Tuning a nanobody against an Actinomycetes cupin protein

The target is a quercetin dioxygenase-like cupin family protein from Actinomycetes. The site consists mostly of loops, together with a few hydrophobic residues from strands, and the binder is a 122-residue nanobody.

Target sequence: MSAINREHLVTGDLTGRPGRIDRVETHRVTLPPGAASGPHTHPGGVAGYVTAGRIVYELDGHPAQELRAGSAFFEPAGATVRRFDNLSATEPATFVASYLLTGDQPLIESL

Starting nanobody: QVQLVESGGGSAQPGGSLRLSCAVSGSTSSIFSVGWFRQAPGKQRELVARIYSPSGWTNYADSVKGRFTISRDNGWNTVYLQSNSLKPEDSAVYYCNVVSSWIDELNGKGYWGQGTQVTVSS

The two are predicted to dock like this:
């Protein structure tokens, strides 16, 4: 039995991503209770991990799912995300997002 | 459409108080946050205070903590900034900002009012 435990959480497919990735920006984001994203996109794509709370995540064309502490996620470049919401009435949610960027791409854009 | 009208600005003596109001009307079914910003001549617009829907969480700039209080009525029809212990450096045009999502807040988007002038004499 190994003392080292490795658990796969997510694989993001980058084959369709336009351009070479020049940098990665990692941000910690805390959403107050009730925070709704509205529809949006990540021009360069993003990989992330929920550290606290619960997020309702809905990639366009796919069923909504719930991310909780320990969940990872990947959003392809240019994909429409319909919801990334903290629907708790009382508790904040926190996640870390690593944005994949080419040139002067913005991290995130509302649609 | 959301319409914002600020009021309650004016002149005050140092140590005085003013209560600013932001009347919010139109399609208000989706309010994420309401913020008060200010801009003094020659300076960039800066956040003063923000209140989040529905939690009621608040956030304040360090320069106003303990002196200013943001609040709202039950229906989010009016958001207030109670500005106590006023100082000459608080003199600015104060703007209300209504944001419908956390992404719009991060990107500095949303609806803005026309502003109300606060002048604190020396």
């Amino acid at each position: 039995m190994s003392a080292i435990n490795r658990e796969h959480l997510v694989t993001g497919d980058l084959t369709g991503r336009p351009g070479r990735i020049d940098r990665v920006e990692t941000h910690r984001v805390t959403l107050p209770p009730g925070a709704a994203s509205g529809p949006h996109t990540h021009p360069g794509g993003v990989a992330g991990y929920v550290t606290a709370g619960r997020i309702v995540y809905e990639l366009d064309g796919h069923p909504a799912q719930e991310l909780r502490a320990g969940s990872a996620f990947f959003e392809p470049a240019g994909a429409t995300v319909r919801r990334f919401d903290n629907l708790s009435a009382t508790e904040p949610a926190t996640f870390v997002a690593s944005y994949l960027l080419t040139g002067d791409q913005p991290l995130i854009e509302s649609l | 459409q959301v319409q914002l009208v600020e009021s309650g600005g004016g002149s005050a003596q140092p140590g005085g108080s003013l209560r600013l109001s932001c009347a919010v009307s139109g399609s208000t079914s989706s309010i994420f946050s309401v913020g008060w910003f200010r801009q003094a001549p020659g300076k960039q617009r800066e956040l003063v205070a923000r209140i989040y829907s529905p939690s009621g969480w608040t956030n304040y700039a360090d320069s106003v903590k303990g002196r200013f209080t943001i609040s709202r009525d039950n229906g989010w029809n009016t958001v207030y900034l109670q500005s106590n212990s006023l100082k000459p450096e608080d003199s600015a045009v104060y703007y209300c900002n209504v944001v419908s999502s956390w992404i719009d807040e991060l990107n500095g988007k949303g609806y803005w009012g026309q502003g109300t002038q606060v002048t604190v004499s020396s």

Numbering runs sequentially along each chain and follows no antibody scheme. At the start, the nanobody's CDR1 and CDR2 loops sit against the target's Pro32 to Ala35 stretch, while CDR3 covers Ala35 to Ser37 and reaches Leu31, His40, Phe84, Phe95, Ile108 and Ser110. All structures and effects on binding here are computed predictions, with nothing measured. Each round makes one swap in the parent, meaning the best nanobody so far.

Round 1 swaps isoleucine 103 to tryptophan in CDR3, and is expected to reduce affinity sharply. The parent's Ile103 rests against the target's Ser37, His40 and Ile108, whereas the variant cannot be placed reliably on the target. The indole ring is probably too bulky for that space, and isoleucine stays.

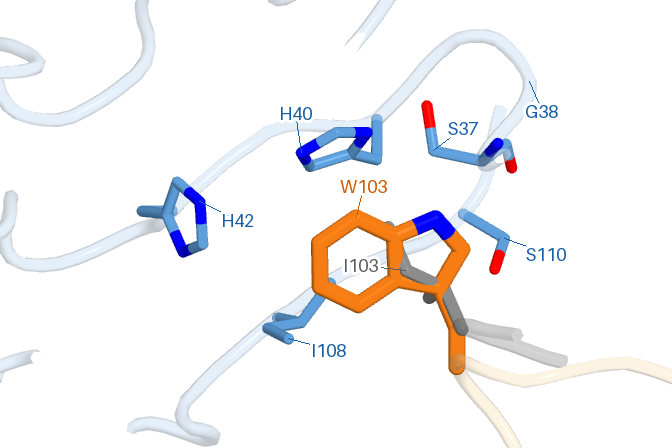
Isoleucine 103 to tryptophan, with the old side chain in gray, the new one in orange, and target residues including Ser37, His40 and Ile108 in blue. The close-ups each come from a single predicted structure, whose polar contacts are dashed; the discussion ignores those that don't recur across predictions.

Round 2 changes asparagine 107 to tyrosine, also in CDR3, and scores about level with the parent. Asparagine hydrogen bonds to the backbone of the target's Ile108, while tyrosine leans against that residue instead. Trading a polar contact for a packing one seems to come out even, and the swap is not kept.

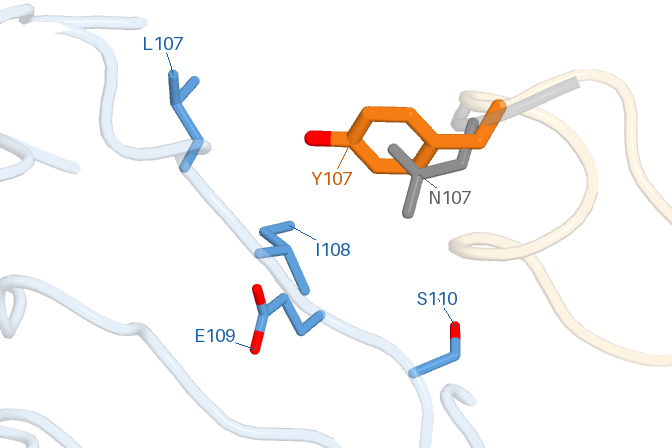
Asparagine 107 to tyrosine, beside the target's Leu107, Ile108, Glu109 and Ser110.

In round 3, isoleucine 103 to arginine scores far below the parent. No dependable binding arrangement emerges. A long, charged side chain is likely a poor substitute for a compact hydrophobic one beside the target's His40 and Ile108, and arginine shares with tryptophan a need for more room.

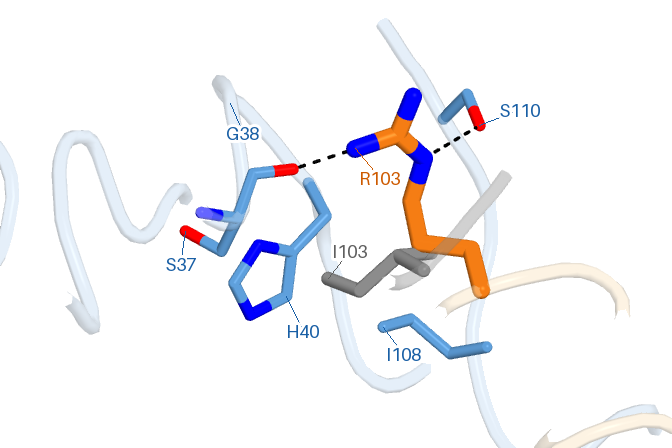
Isoleucine 103 to arginine, near the target's Ser37, His40 and Ile108.

Round 4 takes tryptophan 102 to methionine in CDR3, and predicted affinity falls. Tryptophan lies against the target's Leu31, Ala35, Ala36, Ser37, Phe84 and Phe95, and hydrogen bonds to the backbones of Ala36 and Phe84. Methionine loses those bonds and the phenylalanines, suggesting that a flexible chain cannot stand in for the broad ring. The binder's Pro54 and Ser55 also lose contact and Ser101 loses its hydrogen bond, although Ile103 picks up the target's Ser110.

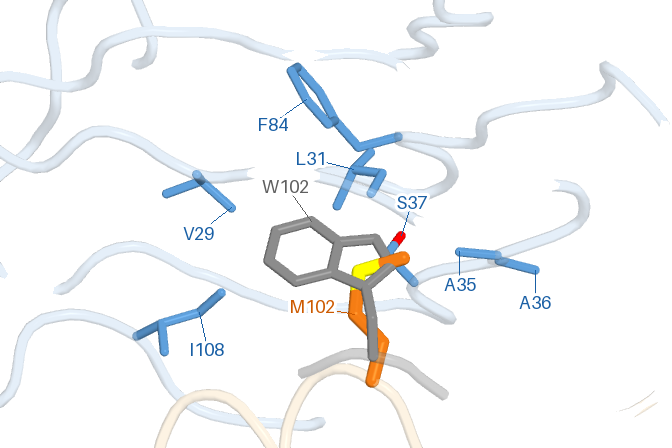
Tryptophan 102 to methionine, among the target's Leu31, Ala35, Ala36, Ser37 and Phe84.

Round 5 swaps phenylalanine 32 to tryptophan in CDR1, and scores below the parent. The larger ring keeps phenylalanine's contacts with the target's Pro32 and Ala35 and adds Gly34. The contacts do not explain the drop, but they show that touching more of the target need not improve a design.

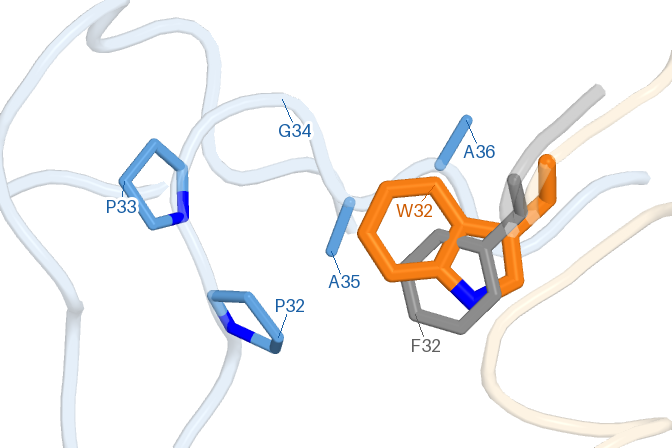
Phenylalanine 32 to tryptophan, along the target's Pro32 to Ala36 stretch.

With serine 53 to glutamine in CDR2, round 6 leaves expected affinity essentially unchanged. Either residue only grazes the target's Pro33 and Gly34, so the longer side chain apparently finds nothing useful to do. The parent keeps serine.

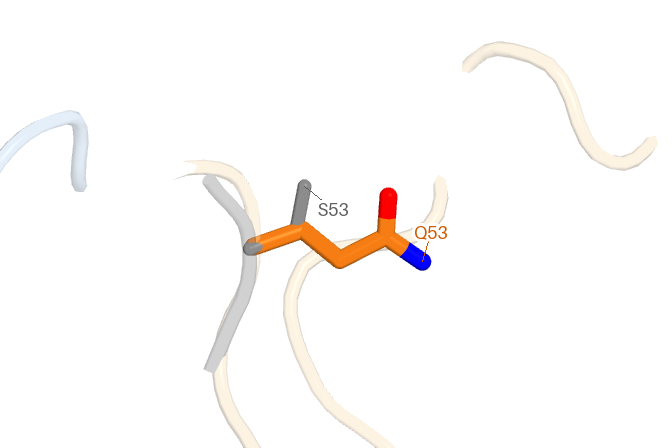
Serine 53 to glutamine, with no target residue near enough to be drawn.

Round 7, asparagine 107 to serine, scores on a par with the parent. The shorter side chain gives up the hydrogen bond to the backbone of the target's Ile108 and makes no lasting contact. Meanwhile the binder's Lys109 gains a hydrogen bond to the target's Ser110, which may compensate. Asparagine stays, though its bond looks dispensable.

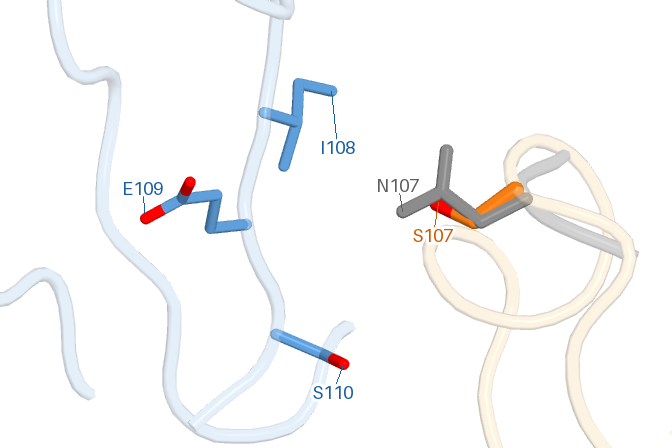
Asparagine 107 to serine, beside the target's Ile108, Glu109 and Ser110.

Round 8 changes tryptophan 102 to proline, and a large loss of affinity is expected. The nanobody no longer settles into a credible position. Proline has neither the ring system to reach the target's Phe84 and Phe95 nor a backbone NH to donate, and it may also bend CDR3 out of shape.

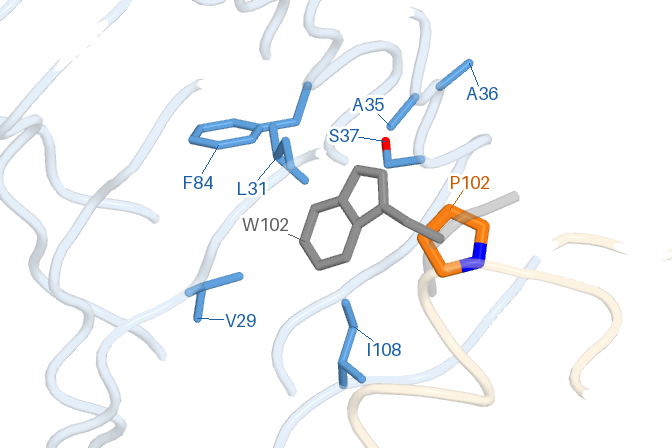
Tryptophan 102 to proline, with the target's Leu31, Ala36, Ser37 and Phe84.

In round 9, phenylalanine 32 to tyrosine lands far below the parent. Phenylalanine sits against the target's Pro32 and Ala35, but with tyrosine the whole complex becomes uncertain. The only chemical addition is a hydroxyl, which may be costly to accommodate on this nonpolar patch.

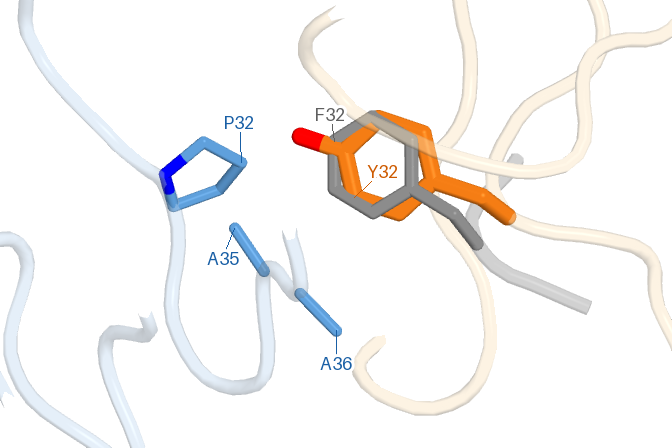
Phenylalanine 32 to tyrosine, next to the target's Pro32, Ala35 and Ala36.

Round 10 swaps tryptophan 102 to phenylalanine, and is expected to reduce affinity greatly. There is no trustworthy placement from which to read new contacts. An aromatic ring alone seems insufficient, perhaps because phenylalanine is smaller and lacks the indole NH that can bond to the backbone of the target's Phe84.

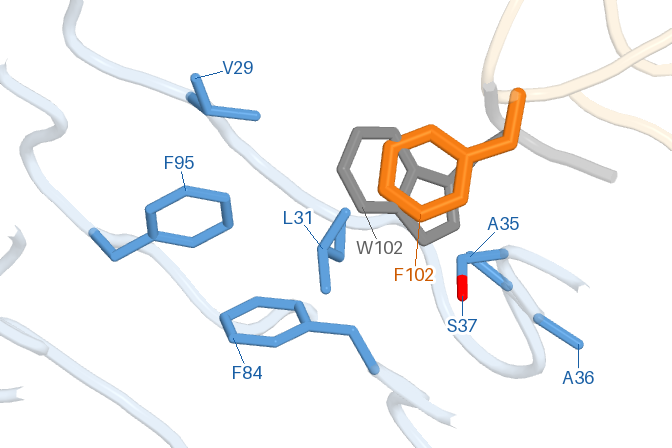
Tryptophan 102 to phenylalanine, among the target's Val29, Leu31, Phe84 and Phe95.

Round 11 takes proline 54 to valine in CDR2, and is expected to enhance affinity. Proline meets only the target's Gly34, while valine also covers Pro33 and Ala89. The binder's Trp102 gains contact with the target's Ile108 as well. A small branched hydrophobe plausibly fits these loops better, and releasing proline's backbone constraint may help. The Val54 design becomes the parent.

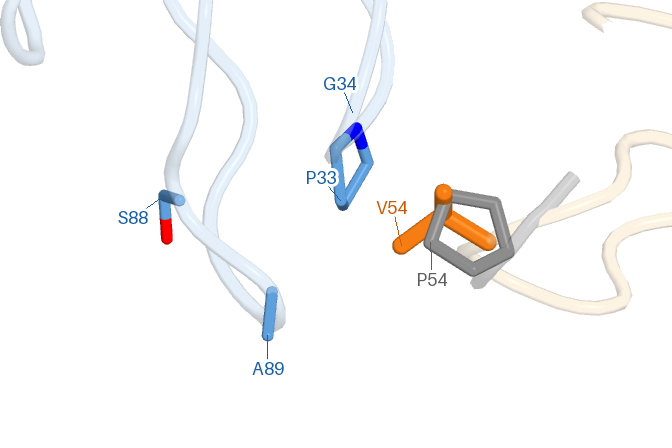
Proline 54 to valine, facing the target's Pro33, Gly34, Ser88 and Ala89.

Round 12 tries isoleucine 103 to arginine on this new parent, and scores far below it. In place of isoleucine's fit against the target's Ser37, His40 and Ile108, there is again no convincing complex. The gain in CDR2 does not rescue this swap in CDR3.

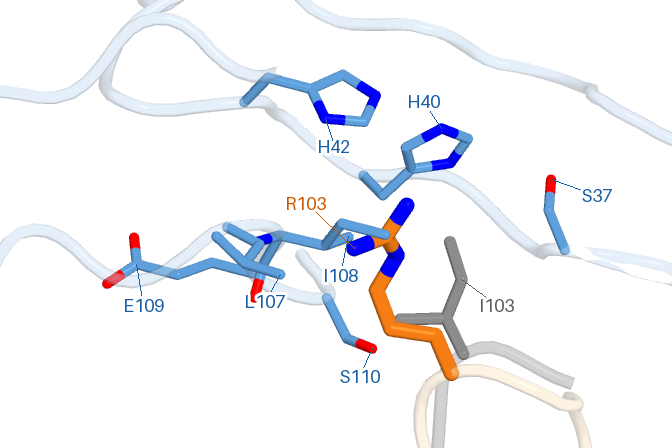
Isoleucine 103 to arginine, laid onto the earlier design's pose, near the target's Ser37, His40, His42 and Ile108.

In round 13, serine 55 to tyrosine in CDR2 brings a steep fall in predicted affinity. Tyrosine keeps serine's contact with the target's Pro33 and adds Ala89. However, the binder's Trp57 loses the target's Pro92, and its Trp102 loses the target's Ile108. The big ring may make room for itself by nudging the rest of the interface.

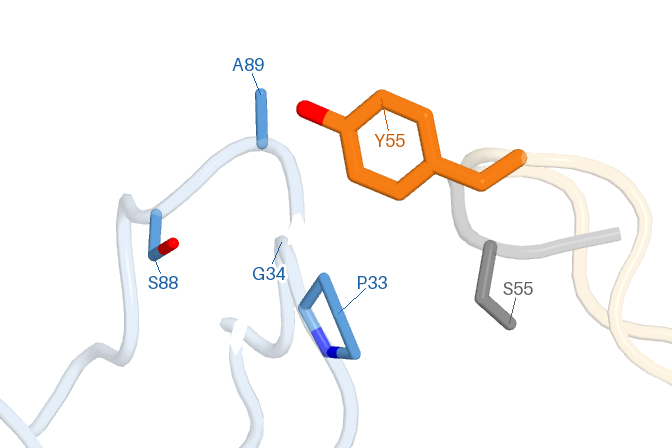
Serine 55 to tyrosine, by the target's Pro33, Gly34, Ser88 and Ala89.

Round 14, tryptophan 102 to isoleucine, scores far below the parent. Isoleucine retains only the target's Leu31 and Ser37, without tryptophan's hydrogen bonds. The nanobody shifts, pulling its Val54 off the target's Pro33 and its Ser101 off the target's Ser37. This suggests that Trp102 also holds other binder residues in register.

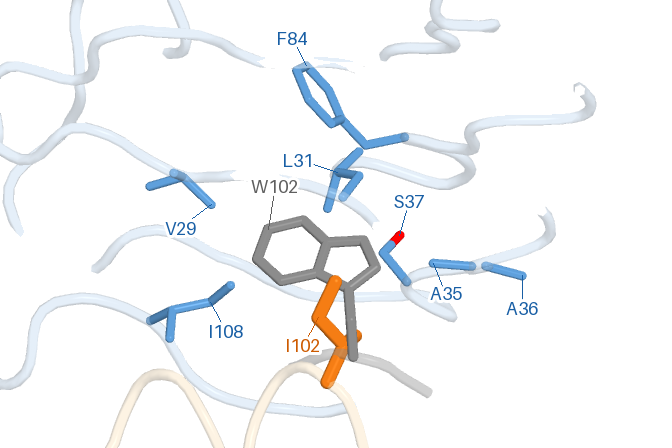
Tryptophan 102 to isoleucine, with the target's Leu31, Ser37, Phe84 and Ile108.

Round 15 applies phenylalanine 32 to tyrosine to the Val54 parent, and much weaker binding is predicted. This time the complex can be modelled, and tyrosine touches the target's Pro32 and Ala35 just as phenylalanine does. The contacts leave the loss unexplained, so a poorly accommodated hydroxyl remains a guess.

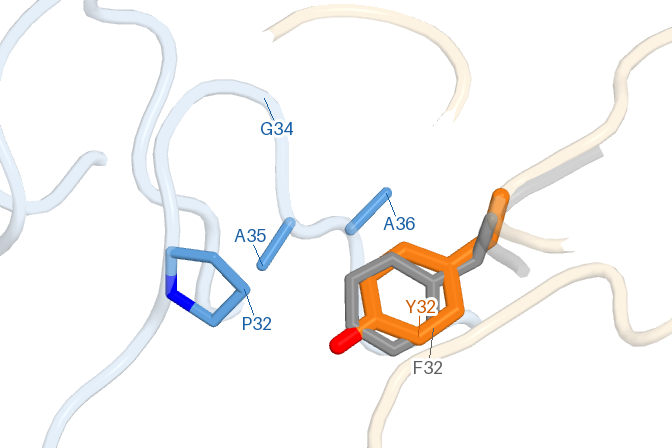
Phenylalanine 32 to tyrosine, against the target's Pro32, Gly34, Ala35 and Ala36.

Round 16 swaps tryptophan 102 to valine, which is expected to reduce affinity. Valine reaches only the target's Ser37, and the nanobody moves, with Val54 and Ser101 losing the same contacts as in round 14. The binder's Ser55 gains a hydrogen bond to the backbone of the target's Pro33, and its Ile103 meets the target's Ser110. These may cushion the loss, but tryptophan stays.

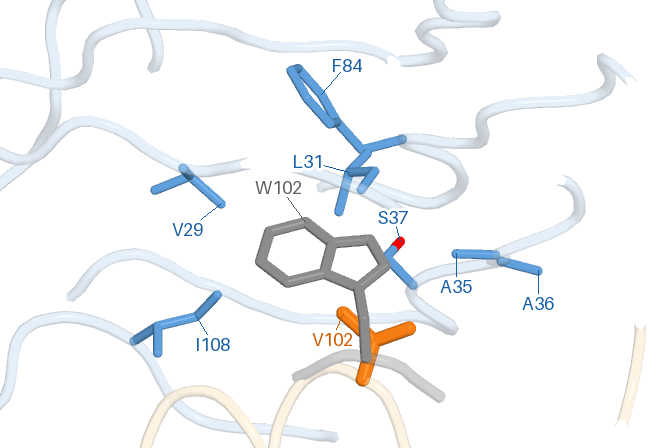
Tryptophan 102 to valine, among the target's Leu31, Ala36, Ser37 and Phe84.

Round 17 changes serine 101 to threonine in CDR3, and scores above the parent. Serine touches the target's Ser37 and hydrogen bonds to its backbone, while threonine keeps the contact without the bond. The contacts alone do not account for the gain, though the added methyl may improve the fit or steady the loop beside the binder's Trp102. Thr101 is carried forward with Val54.

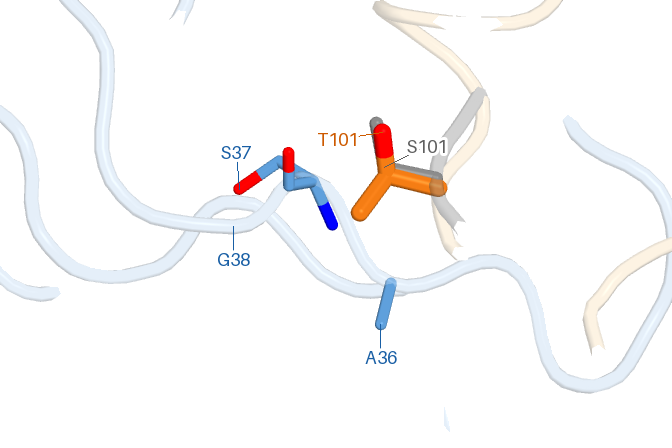
Serine 101 to threonine, alongside the target's Ala36, Ser37 and Gly38.

Round 18 repeats tryptophan 102 to valine on the Thr101 parent, and predicted affinity drops heavily. Again valine holds only the target's Ser37, and the binder's Ser55 bonds to the backbone of the target's Pro33. Now Val54 loses both Pro33 and Ala89 on the target, and Thr101 comes away from the target's Ser37. The contacts of both retained swaps appear to depend on the tryptophan.

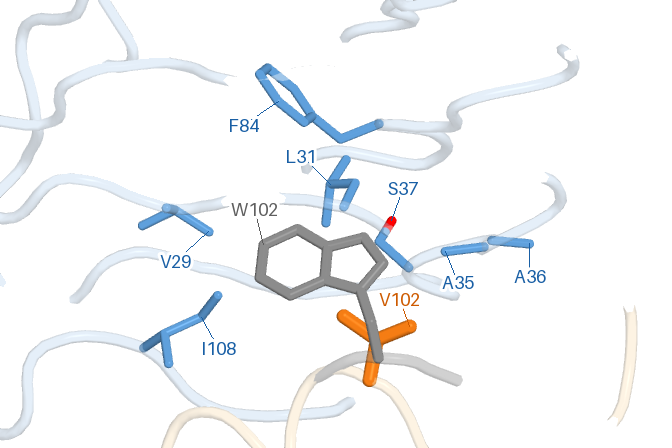
Tryptophan 102 to valine, with the target's Leu31, Ser37, Phe84 and Ile108.

In round 19, phenylalanine 32 to arginine scores below the parent. Here phenylalanine lies across the target's Pro32, Gly34 and Ala35, and arginine replaces that packing with a hydrogen bond to the Gly34 backbone. The polar contact apparently does not repay the lost ring, so phenylalanine remains.

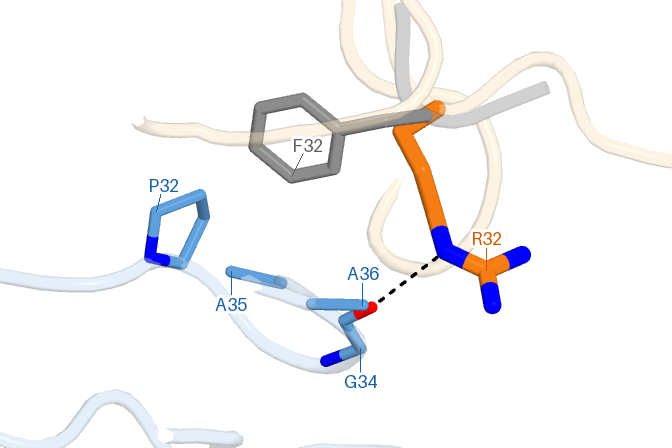
Phenylalanine 32 to arginine, near the target's Pro32, Gly34, Ala35 and Ala36.

The best design overall combines proline 54 to valine with serine 101 to threonine. It scores far above the starting nanobody, and its interface is predicted with confidence.

Final nanobody: QVQLVESGGGSAQPGGSLRLSCAVSGSTSSIFSVGWFRQAPGKQRELVARIYSVSGWTNYADSVKGRFTISRDNGWNTVYLQSNSLKPEDSAVYYCNVVSTWIDELNGKGYWGQGTQVTVSS

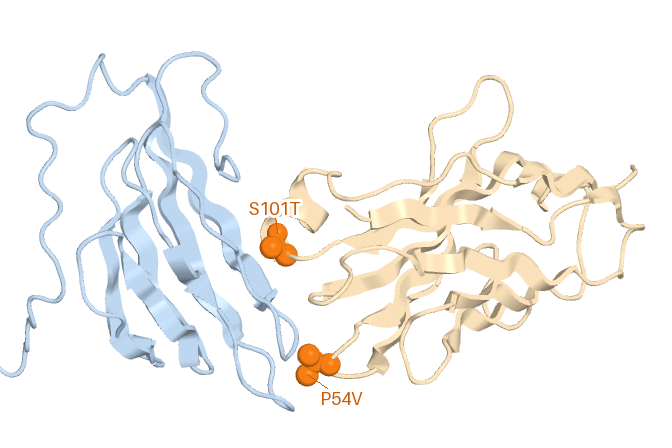
The whole final complex, with the target in pale blue, the binder in pale orange, and the changed side chains, Val54 and Thr101, as orange spheres.

For this target, the predictions favor a CDR3 built around tryptophan at 102, which reaches the strand residues Leu31, Phe84 and Phe95 while hydrogen bonding to the target's backbone. Methionine, phenylalanine, isoleucine, valine and proline all score lower there. Its neighbors do best with compact, branched side chains: threonine at 101 against the target's Ser37, and isoleucine at 103 by the target's His40 and Ile108. The binder's Asp104 bonds to the target's Ser110, and its Tyr52 and Trp57 rest on target prolines, but these positions are untested.

Along the target's Pro32 to Ala35 loop, the predictions favor a binder with plain phenylalanine at 32, valine at 54 and a small serine at 55. Binder positions 53 and 107 look indifferent to the swaps tried. The changes to avoid, as modelled, are replacing Trp102, putting bulk or positive charge at 103, placing a large ring at 55, and making Phe32 larger or more polar.